A tryptophan on one of the target's helices offered a broad aromatic face to any binder, with greasy side chains and charged ones close by. The target was a maleylpyruvate isomerase N-terminal domain-containing protein from Streptomyces, and its partner was a helical minibinder of 89 residues. Every structure and every change in binding described here was computed rather than measured.

Target sequence: AGALREAGPDAPAWSWAGTGTAAFWARRMTHELVVHGADAALAAGRAPTEVAPEVAADAIDEWLWIVRLVQRARPEGPAGELRDPGRSIHLHATDTDPALDAEWVIEQPADGVTWRRGHEKATVALRGPLTSVLLAFNRRLPLDAPGLQVTGEREVLEDWLRKTAFG

Starting binder: SSISREMIRLIILLKRAFENNPDMSDYRYDSERRAQALLDFLRRQGYEVSDELVAAIRKAYRDAKENGESKEELFEELVKILFKFYEDQ

Modelled complex:
């Protein structure tokens, strides 16, 4: 019967000694590398460098996850006020391979921010090149930066950005 | 009320470690050892780990095991604890 592990067979099969550690840690810093790399470029008076599409999409997902976590961990802070049932935000990258599915629908139900990949009509939409959408959503580009388009109820997006002005 | 850049970085690092390292996240078995793995992670990242923080983290792991909490629920509690000890001063 080979090795029997009935006493604890459902323990996850990973450890801190995990292989691929450098790639794992590099990916963990995606948001930090992209956003703060853009900060350095802007401080030097240079345009932010375009980021690989997969990296930028990962950074948007990671940011949304951070927002939800902060909302739940610090409900008394501004992110705890992210409650706007019935209103939604659409992020739409215009310059990526369709297979990347670089579109997000973000909702603000009373029990916490949720999001999904998808193309849907929303209360407000932010549309443009993926790197620009990422940087605007992280408050590193203004919403009227070249190539960006905001349609619908702009105040819904501005309120979101105000309540997520951390990091 | 602003959250520091260092805290956001820690949360990201911890989240990914938690998702990819059962020695830290599988509290259903040997919850004290799993709490120690998280404490060791914090020390390796250069954070001071007070006795009060040790107690809080160990309690969070024990409670998650005893109450059948999900990995996500445990992680949220850990983040609340980290905010308390590293940001909310």
């Amino acid at each position: 019967a080979g090795a029997l592990r009935e006493a604890g067979p459902d323990a996850p099969a990973w450890s801190w000694a995990g292989t691929g550690t450098a790639a794992f840690w590099a990916r963990r810093m995606t948001h930090e590398l992209v956003v703060h790399g853009a900060d350095a470029a802007l401080a030097a008076g240079r345009a932010p460098t375009e980021v690989a599409p997969e990296v930028a999409a990962d950074a948007i997902d990671e940011w949304l996850w951070i927002v939800r976590l902060v909302q739940r961990a610090r409900p008394e802070g501004p992110a705890g006020e992210l409650r706007d049932p019935g209103r939604s935000i659409h992020l739409h990258a215009t310059d990526t391979d369709p297979a990347l599915d670089a579109e997000w629908v973000i909702e603000q139900p009373a029990d916490g921010v949720t999001w999904r990949r998808g193309h849907e009509k929303a209360t407000v939409a932010l549309r443009g090149p993926l790197t620009s959408v990422l940087l605007a959503f992280n408050r590193r580009l203004p919403l009227d930066a070249p190539g960006l388009q905001v349609t619908g109820e702009r105040e819904v997006l501005e309120d979101w950005l105000r309540k997520t002005a951390f990091g | 009320s602003s959250i520091s850049r260092e805290m956001i970085r820690l949360i990201i690092l911890l989240k990914r470690a938690f998702e990819n390292n059962p020695d830290m996240s599988d509290y259903r078995y040997d919850s004290e050892r799993r709490a120690q793995a998280l404490l060791d992670f914090l020390r390796r990242q250069g954070y001071e780990v007070s006795d009060e923080l040790v107690a809080a983290i160990r309690k969070a792991y024990r409670d998650a095991k005893e109450n059948g909490e999900s990995k996500e629920e445990l992680f949220e509690e850990l983040v609340k604890i980290l905010f308390k000890f590293y940001e909310d001063q």

At the start, the binder met the target mainly through its first and fourth helices. Its I8, I11, I12, F75 and V79 covered the target's W65, I66 and L69, while its R16 and E76 formed salt bridges with target E62 and R72, respectively. Each variant was made by editing the current lead, the best binder up to that point.

With E19->D, A60->V and K71->N, the modelled complex seemed more tightly bound. None of the old side chains had a lasting contact with the target. Afterwards the binder sat a little differently, and D19, on the first helix, grazed target R28. An acid suits the neighbourhood of an arginine, but so faint a contact hardly explained the gain. All three edits were carried forward.

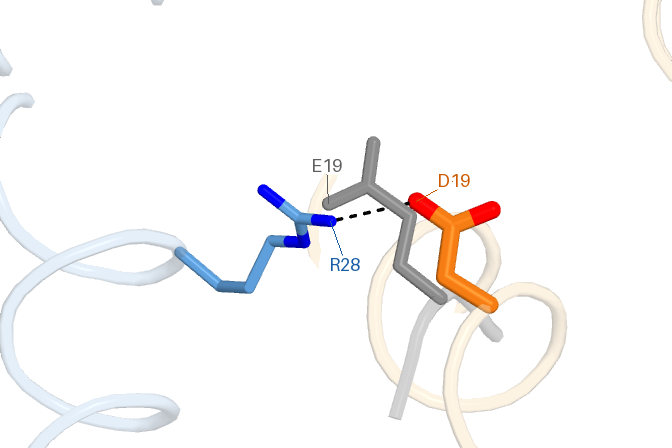
E19->D beside target R28, with the old side chain in gray, the new one in orange and the target's residues in blue. Dashes in these pictures mark polar contacts in a single prediction; the text goes by what most predictions agree on, which may be fewer bonds.

It appeared that R5->K, I12->V and K15->R, all on the first helix, left predicted affinity lower. K5 lacked the salt bridge that R5 had made with target D39, yet stayed near the like charge of target R140. The smaller V12 still touched target I66 but no longer reached E32, and R15 lay against target W65 as the lysine had. The losses at positions 5 and 12 were plausible causes, though neither was isolated.

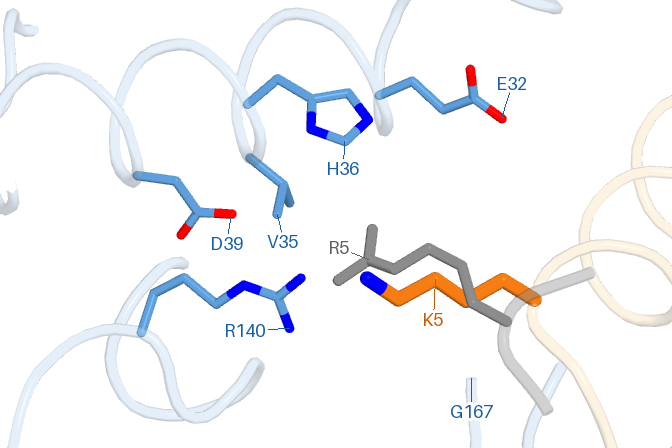
R5->K among target E32, V35, H36, D39, R140 and G167.

The next variant carried R44->F, on the second helix, and was predicted to bind more loosely than the current lead. The arginine had only brushed target E6, and the phenylalanine found no regular partner. Losing a weak attraction between opposite charges may have mattered, as may the accompanying shift of the binder.

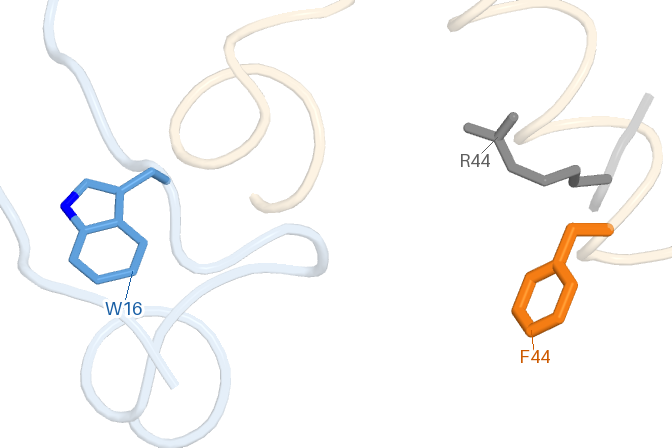
R44->F, shown with target W16.

Together, S4->A, R44->K and E72->L were a large loss for predicted binding. Binder S4 and R44 had lain at the fringe, by target G167 and E6, whereas E72, on the fourth helix, had formed a salt bridge with target R68. The variant could not be placed reliably on the target, so its contacts were unknown. Leucine cannot keep an ion pair, which made that edit a suspect, but no more.

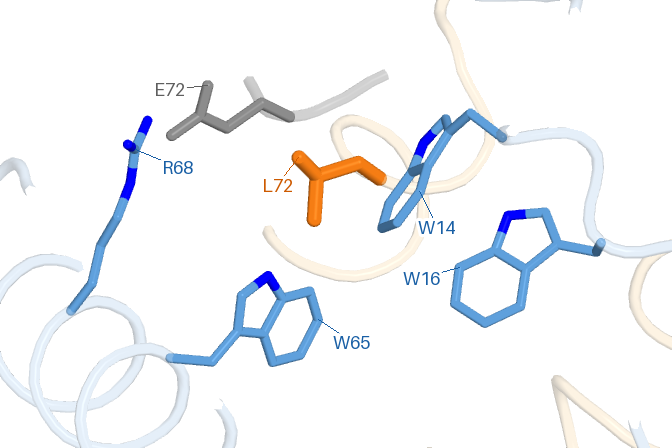
E72->L with target W14, W16, W65 and R68.

For Q45->W with E76->W, the computed verdict was strongly destabilizing for binding. Q45, on the second helix, had made no consistent contact, while E76, on the fourth, had leaned on target R72 and paired with its charge. Again no trustworthy arrangement emerged. Either bulky ring might have been hard to accommodate.

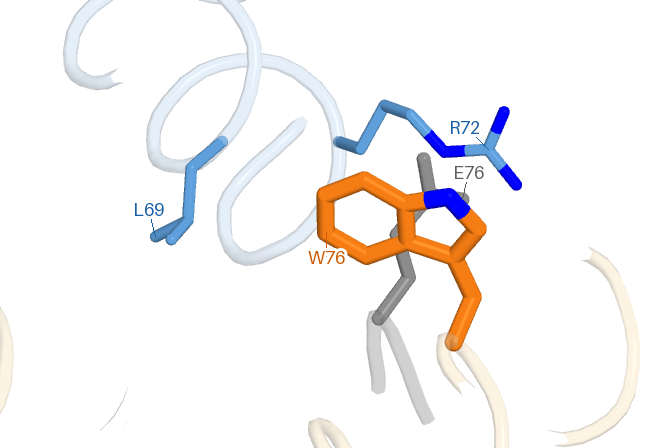
E76->W next to target L69 and R72.

With I12->R alone, the predicted complex seemed more tightly bound. The isoleucine had touched target E32 and I66, offering nothing to the acid's charge. Arginine kept those contacts and formed salt bridges with target E32 and E62. It probably suited this spot because its hydrocarbon stem could lie along I66 while its positive tip reached the acids. As the binder settled, its E87 also replaced D88 as the partner of target R74. This variant became the current lead.

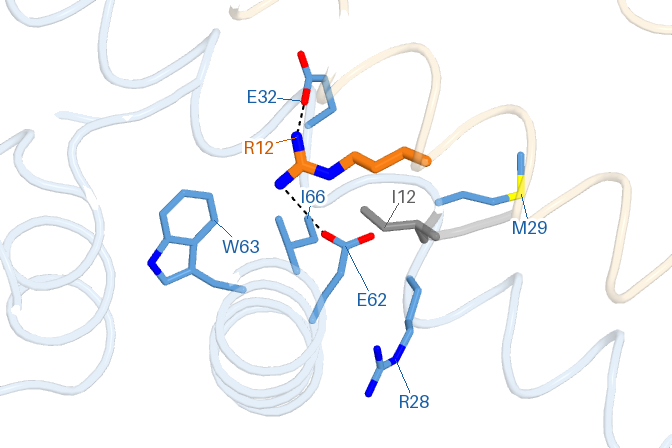
I12->R among target R28, M29, E32, E62, W63 and I66.

Reversing that charge with R12->E appeared to leave predicted affinity far lower. The glutamate still rested on target I66, but now brought a negative charge up to target E62, and the salt bridges were gone. Binder I3 also came away from target F166, and binder I11 from target W65. With arginine above isoleucine and glutamate far below arginine, charge was the likeliest explanation at this position.

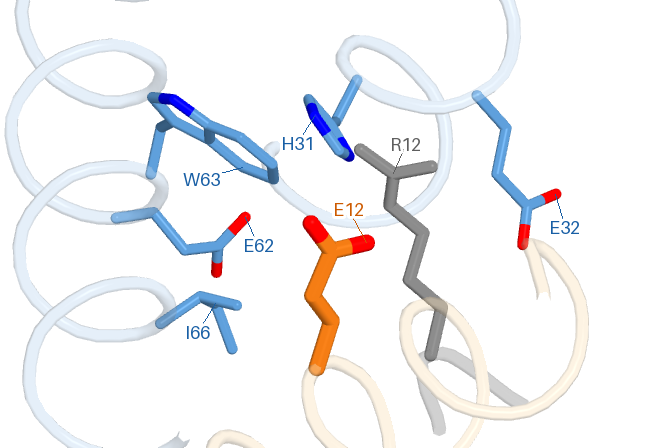
R12->E among target H31, E32, E62, W63 and I66.

The edit D26->Y, in the loop after the first helix, gave a binder expected to hold more loosely than the current lead. Neither residue kept up any contact with the target. The binder shifted, bringing its L13 and R16 against target R28 and F24, but also putting R16 near the like charge of target R27 and parting binder E87 from target R74. The cost seemed to be indirect.

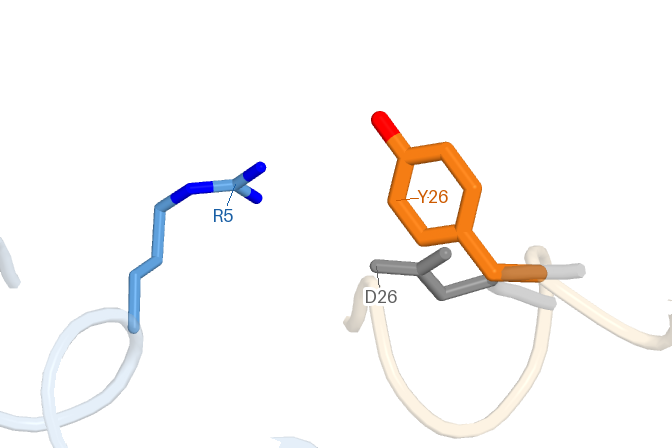
D26->Y with target R5, the old binder superimposed on the new placement.

The pair I3->P and K15->M was a gain for predicted binding. In the binder's opening loop, proline kept the contact with target F166 and the backbone hydrogen bond to G167, and exchanged target R74 for V70. K15 had touched only target W65, but M15 nestled among W16, E62, W65, I66 and L69, with a backbone hydrogen bond to W16. A flexible, uncharged side chain plausibly fitted this largely hydrophobic hollow better than lysine did.

The binder also moved, pairing its R16 with target E62 and laying its F18 on target W14. The credit could not be divided between the edits, and both entered the current lead.

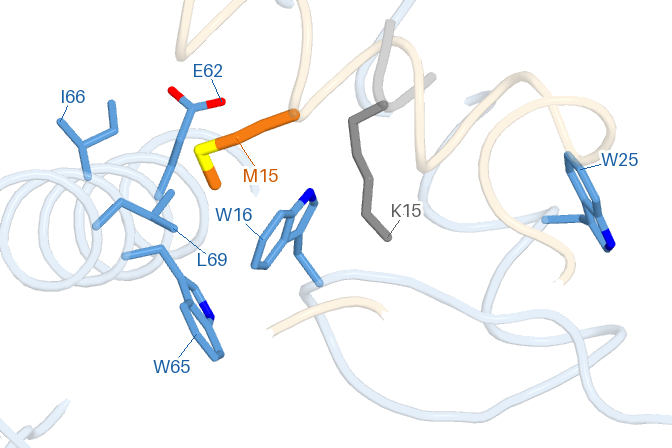
K15->M among target W16, W25, E62, W65, I66 and L69.

For E76->V, the computed verdict was roughly neutral for binding. Valine gave up the salt bridge to target R72 and the contact with L69, and lay against R72 and A73. Binder E72 now paired with target R68 and R72, so a neighbouring acid may have compensated. The current lead kept E76.

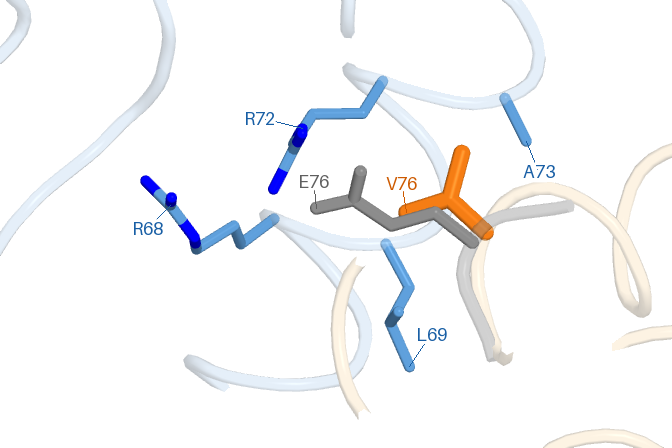
E76->V beside target R68, L69, R72 and A73.

With M24->L and E73->D, the modelled complex seemed about as tightly bound as before. These were conservative edits, in a loop and on the fourth helix, and neither position engaged the target in the current lead or in the variant. Neither was kept.

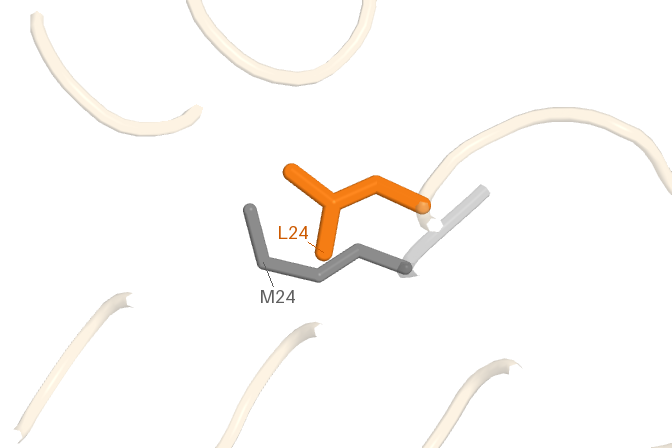
M24->L, with no target residue near enough to be drawn.

It appeared that I8->L, S70->T and V79->I left computed affinity lower. On the first helix, L8 kept target F166 but lost I66. On the fourth, I79 met target A73 where valine had met L69. Loop position 70 stayed clear of the target. The result suggested that side-chain shape mattered on this hydrophobic surface, although it did not show at which position.

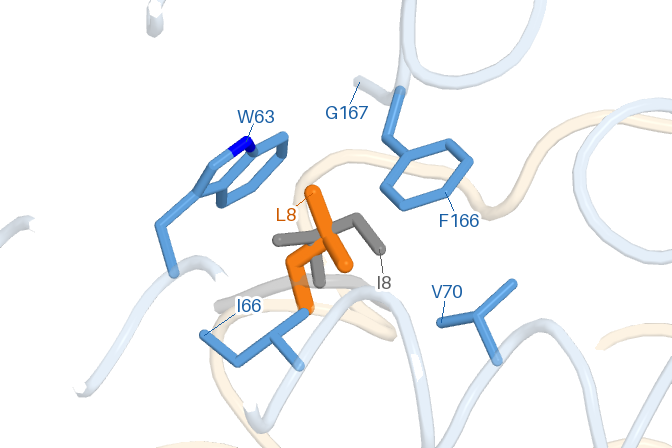
I8->L among target W63, I66, V70, F166 and G167.

A variant combining S70->T with E76->V was predicted to bind about as tightly as the current lead. T70 just reached target A7, and V76 again traded its salt bridge and target L69 for simple contact with R72 and A73. Neither edit was adopted, but the tolerance of threonine here pointed to positions 8 and 79 for the preceding loss.

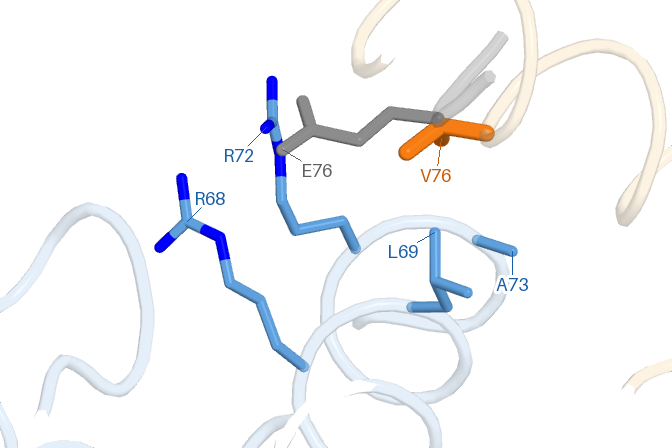
E76->V in this variant, with target R68, L69, R72 and A73.

Taken together, M15->R, E76->W and F83->Y were a large loss for modelled binding. The binder took up a different placement, in which R15 retained none of methionine's contacts. W76 touched target L69 and R72 without a salt bridge, and Y83, on the fourth helix, met target A73 and R74 as phenylalanine had. The difficulty of burying a charge in methionine's hollow was a reasonable explanation, but tryptophan at 76 had also featured in an earlier large loss.

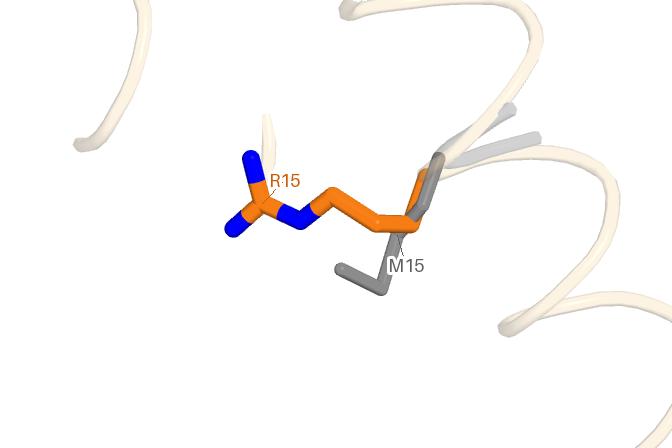
M15->R, with the old binder superimposed on the new placement and no target residue near enough to be drawn.

For N20->P, N71->S and E76->D, the predicted verdict was destabilizing for binding. Position 20 lost its light touch on target R28, and S71 lost the contact that N71 had by now made with target W14. The shorter D76 kept the salt bridge to target R72 but no longer lay against L69. Binder M15 also parted from target W16. Proline may have disturbed the end of the first helix, though any of the edits could have contributed.

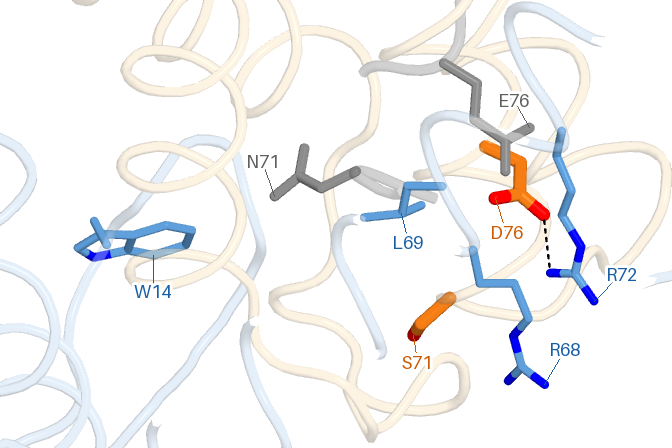
E76->D and N71->S with target W14, R68, L69 and R72.

With K65->R, on the third helix, the computed complex seemed about as tightly bound as the current lead's. Neither side chain engaged the target. A salt bridge between binder E87 and target R74 appeared without evident benefit, and the edit was not kept.

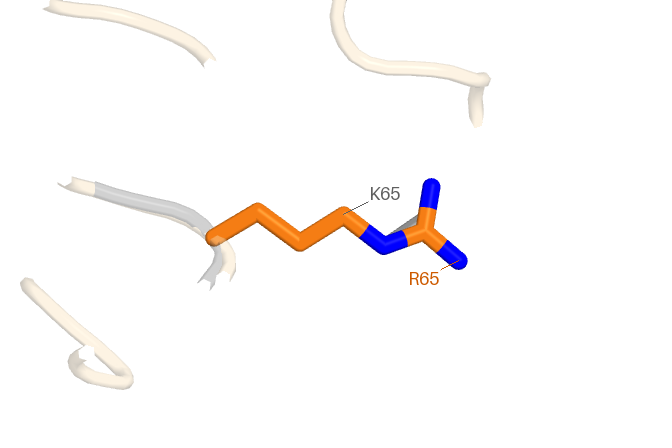
K65->R, with the old binder overlaid on the new placement and no target residue within drawing range.

The best design overall was the one that emerged from I3->P and K15->M, and it also carried I12->R, E19->D, A60->V and K71->N. Its predicted binding was far better than that of the starting binder, and its interface was modelled with confidence.

Final binder: SSPSREMIRLIRLLMRAFDNNPDMSDYRYDSERRAQALLDFLRRQGYEVSDELVAAIRKVYRDAKENGESNEELFEELVKILFKFYEDQ

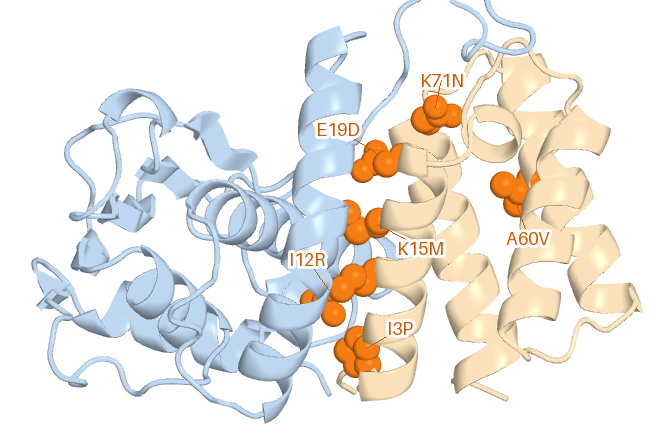
The whole final complex, with the target in pale blue, the binder in pale orange and the side chains that differ from the start as orange spheres.

The predictions favored a binder that covered this target's hydrophobic surface closely and answered the charges around it. The clearest preference was at binder position 12, for a long, positive side chain that could lie on target I66 and pair with E62. Methionine at 15, among target W16, W65, I66 and L69, was favored jointly with proline at 3, against target V70 and F166. Binder I8, F18, F75, V79 and F83 completed the nonpolar cover. Around it, binder R16 paired with target D39 and E62, D19 with target R28, and R33 with target E6, while N71 and E72 lay against target W14. Binder E76 paired with target R72, although valine served about as well.

Above all, the predictions argued against an acid at position 12. They also disfavored aromatic replacements at 26 and 44, even though those positions lay at or beyond the rim. With less certainty, because the edits came in groups, they discouraged arginine at 15, tryptophan at 76, removing the acid at 72, proline at 20, and reshaping the branched side chains at 8 and 79.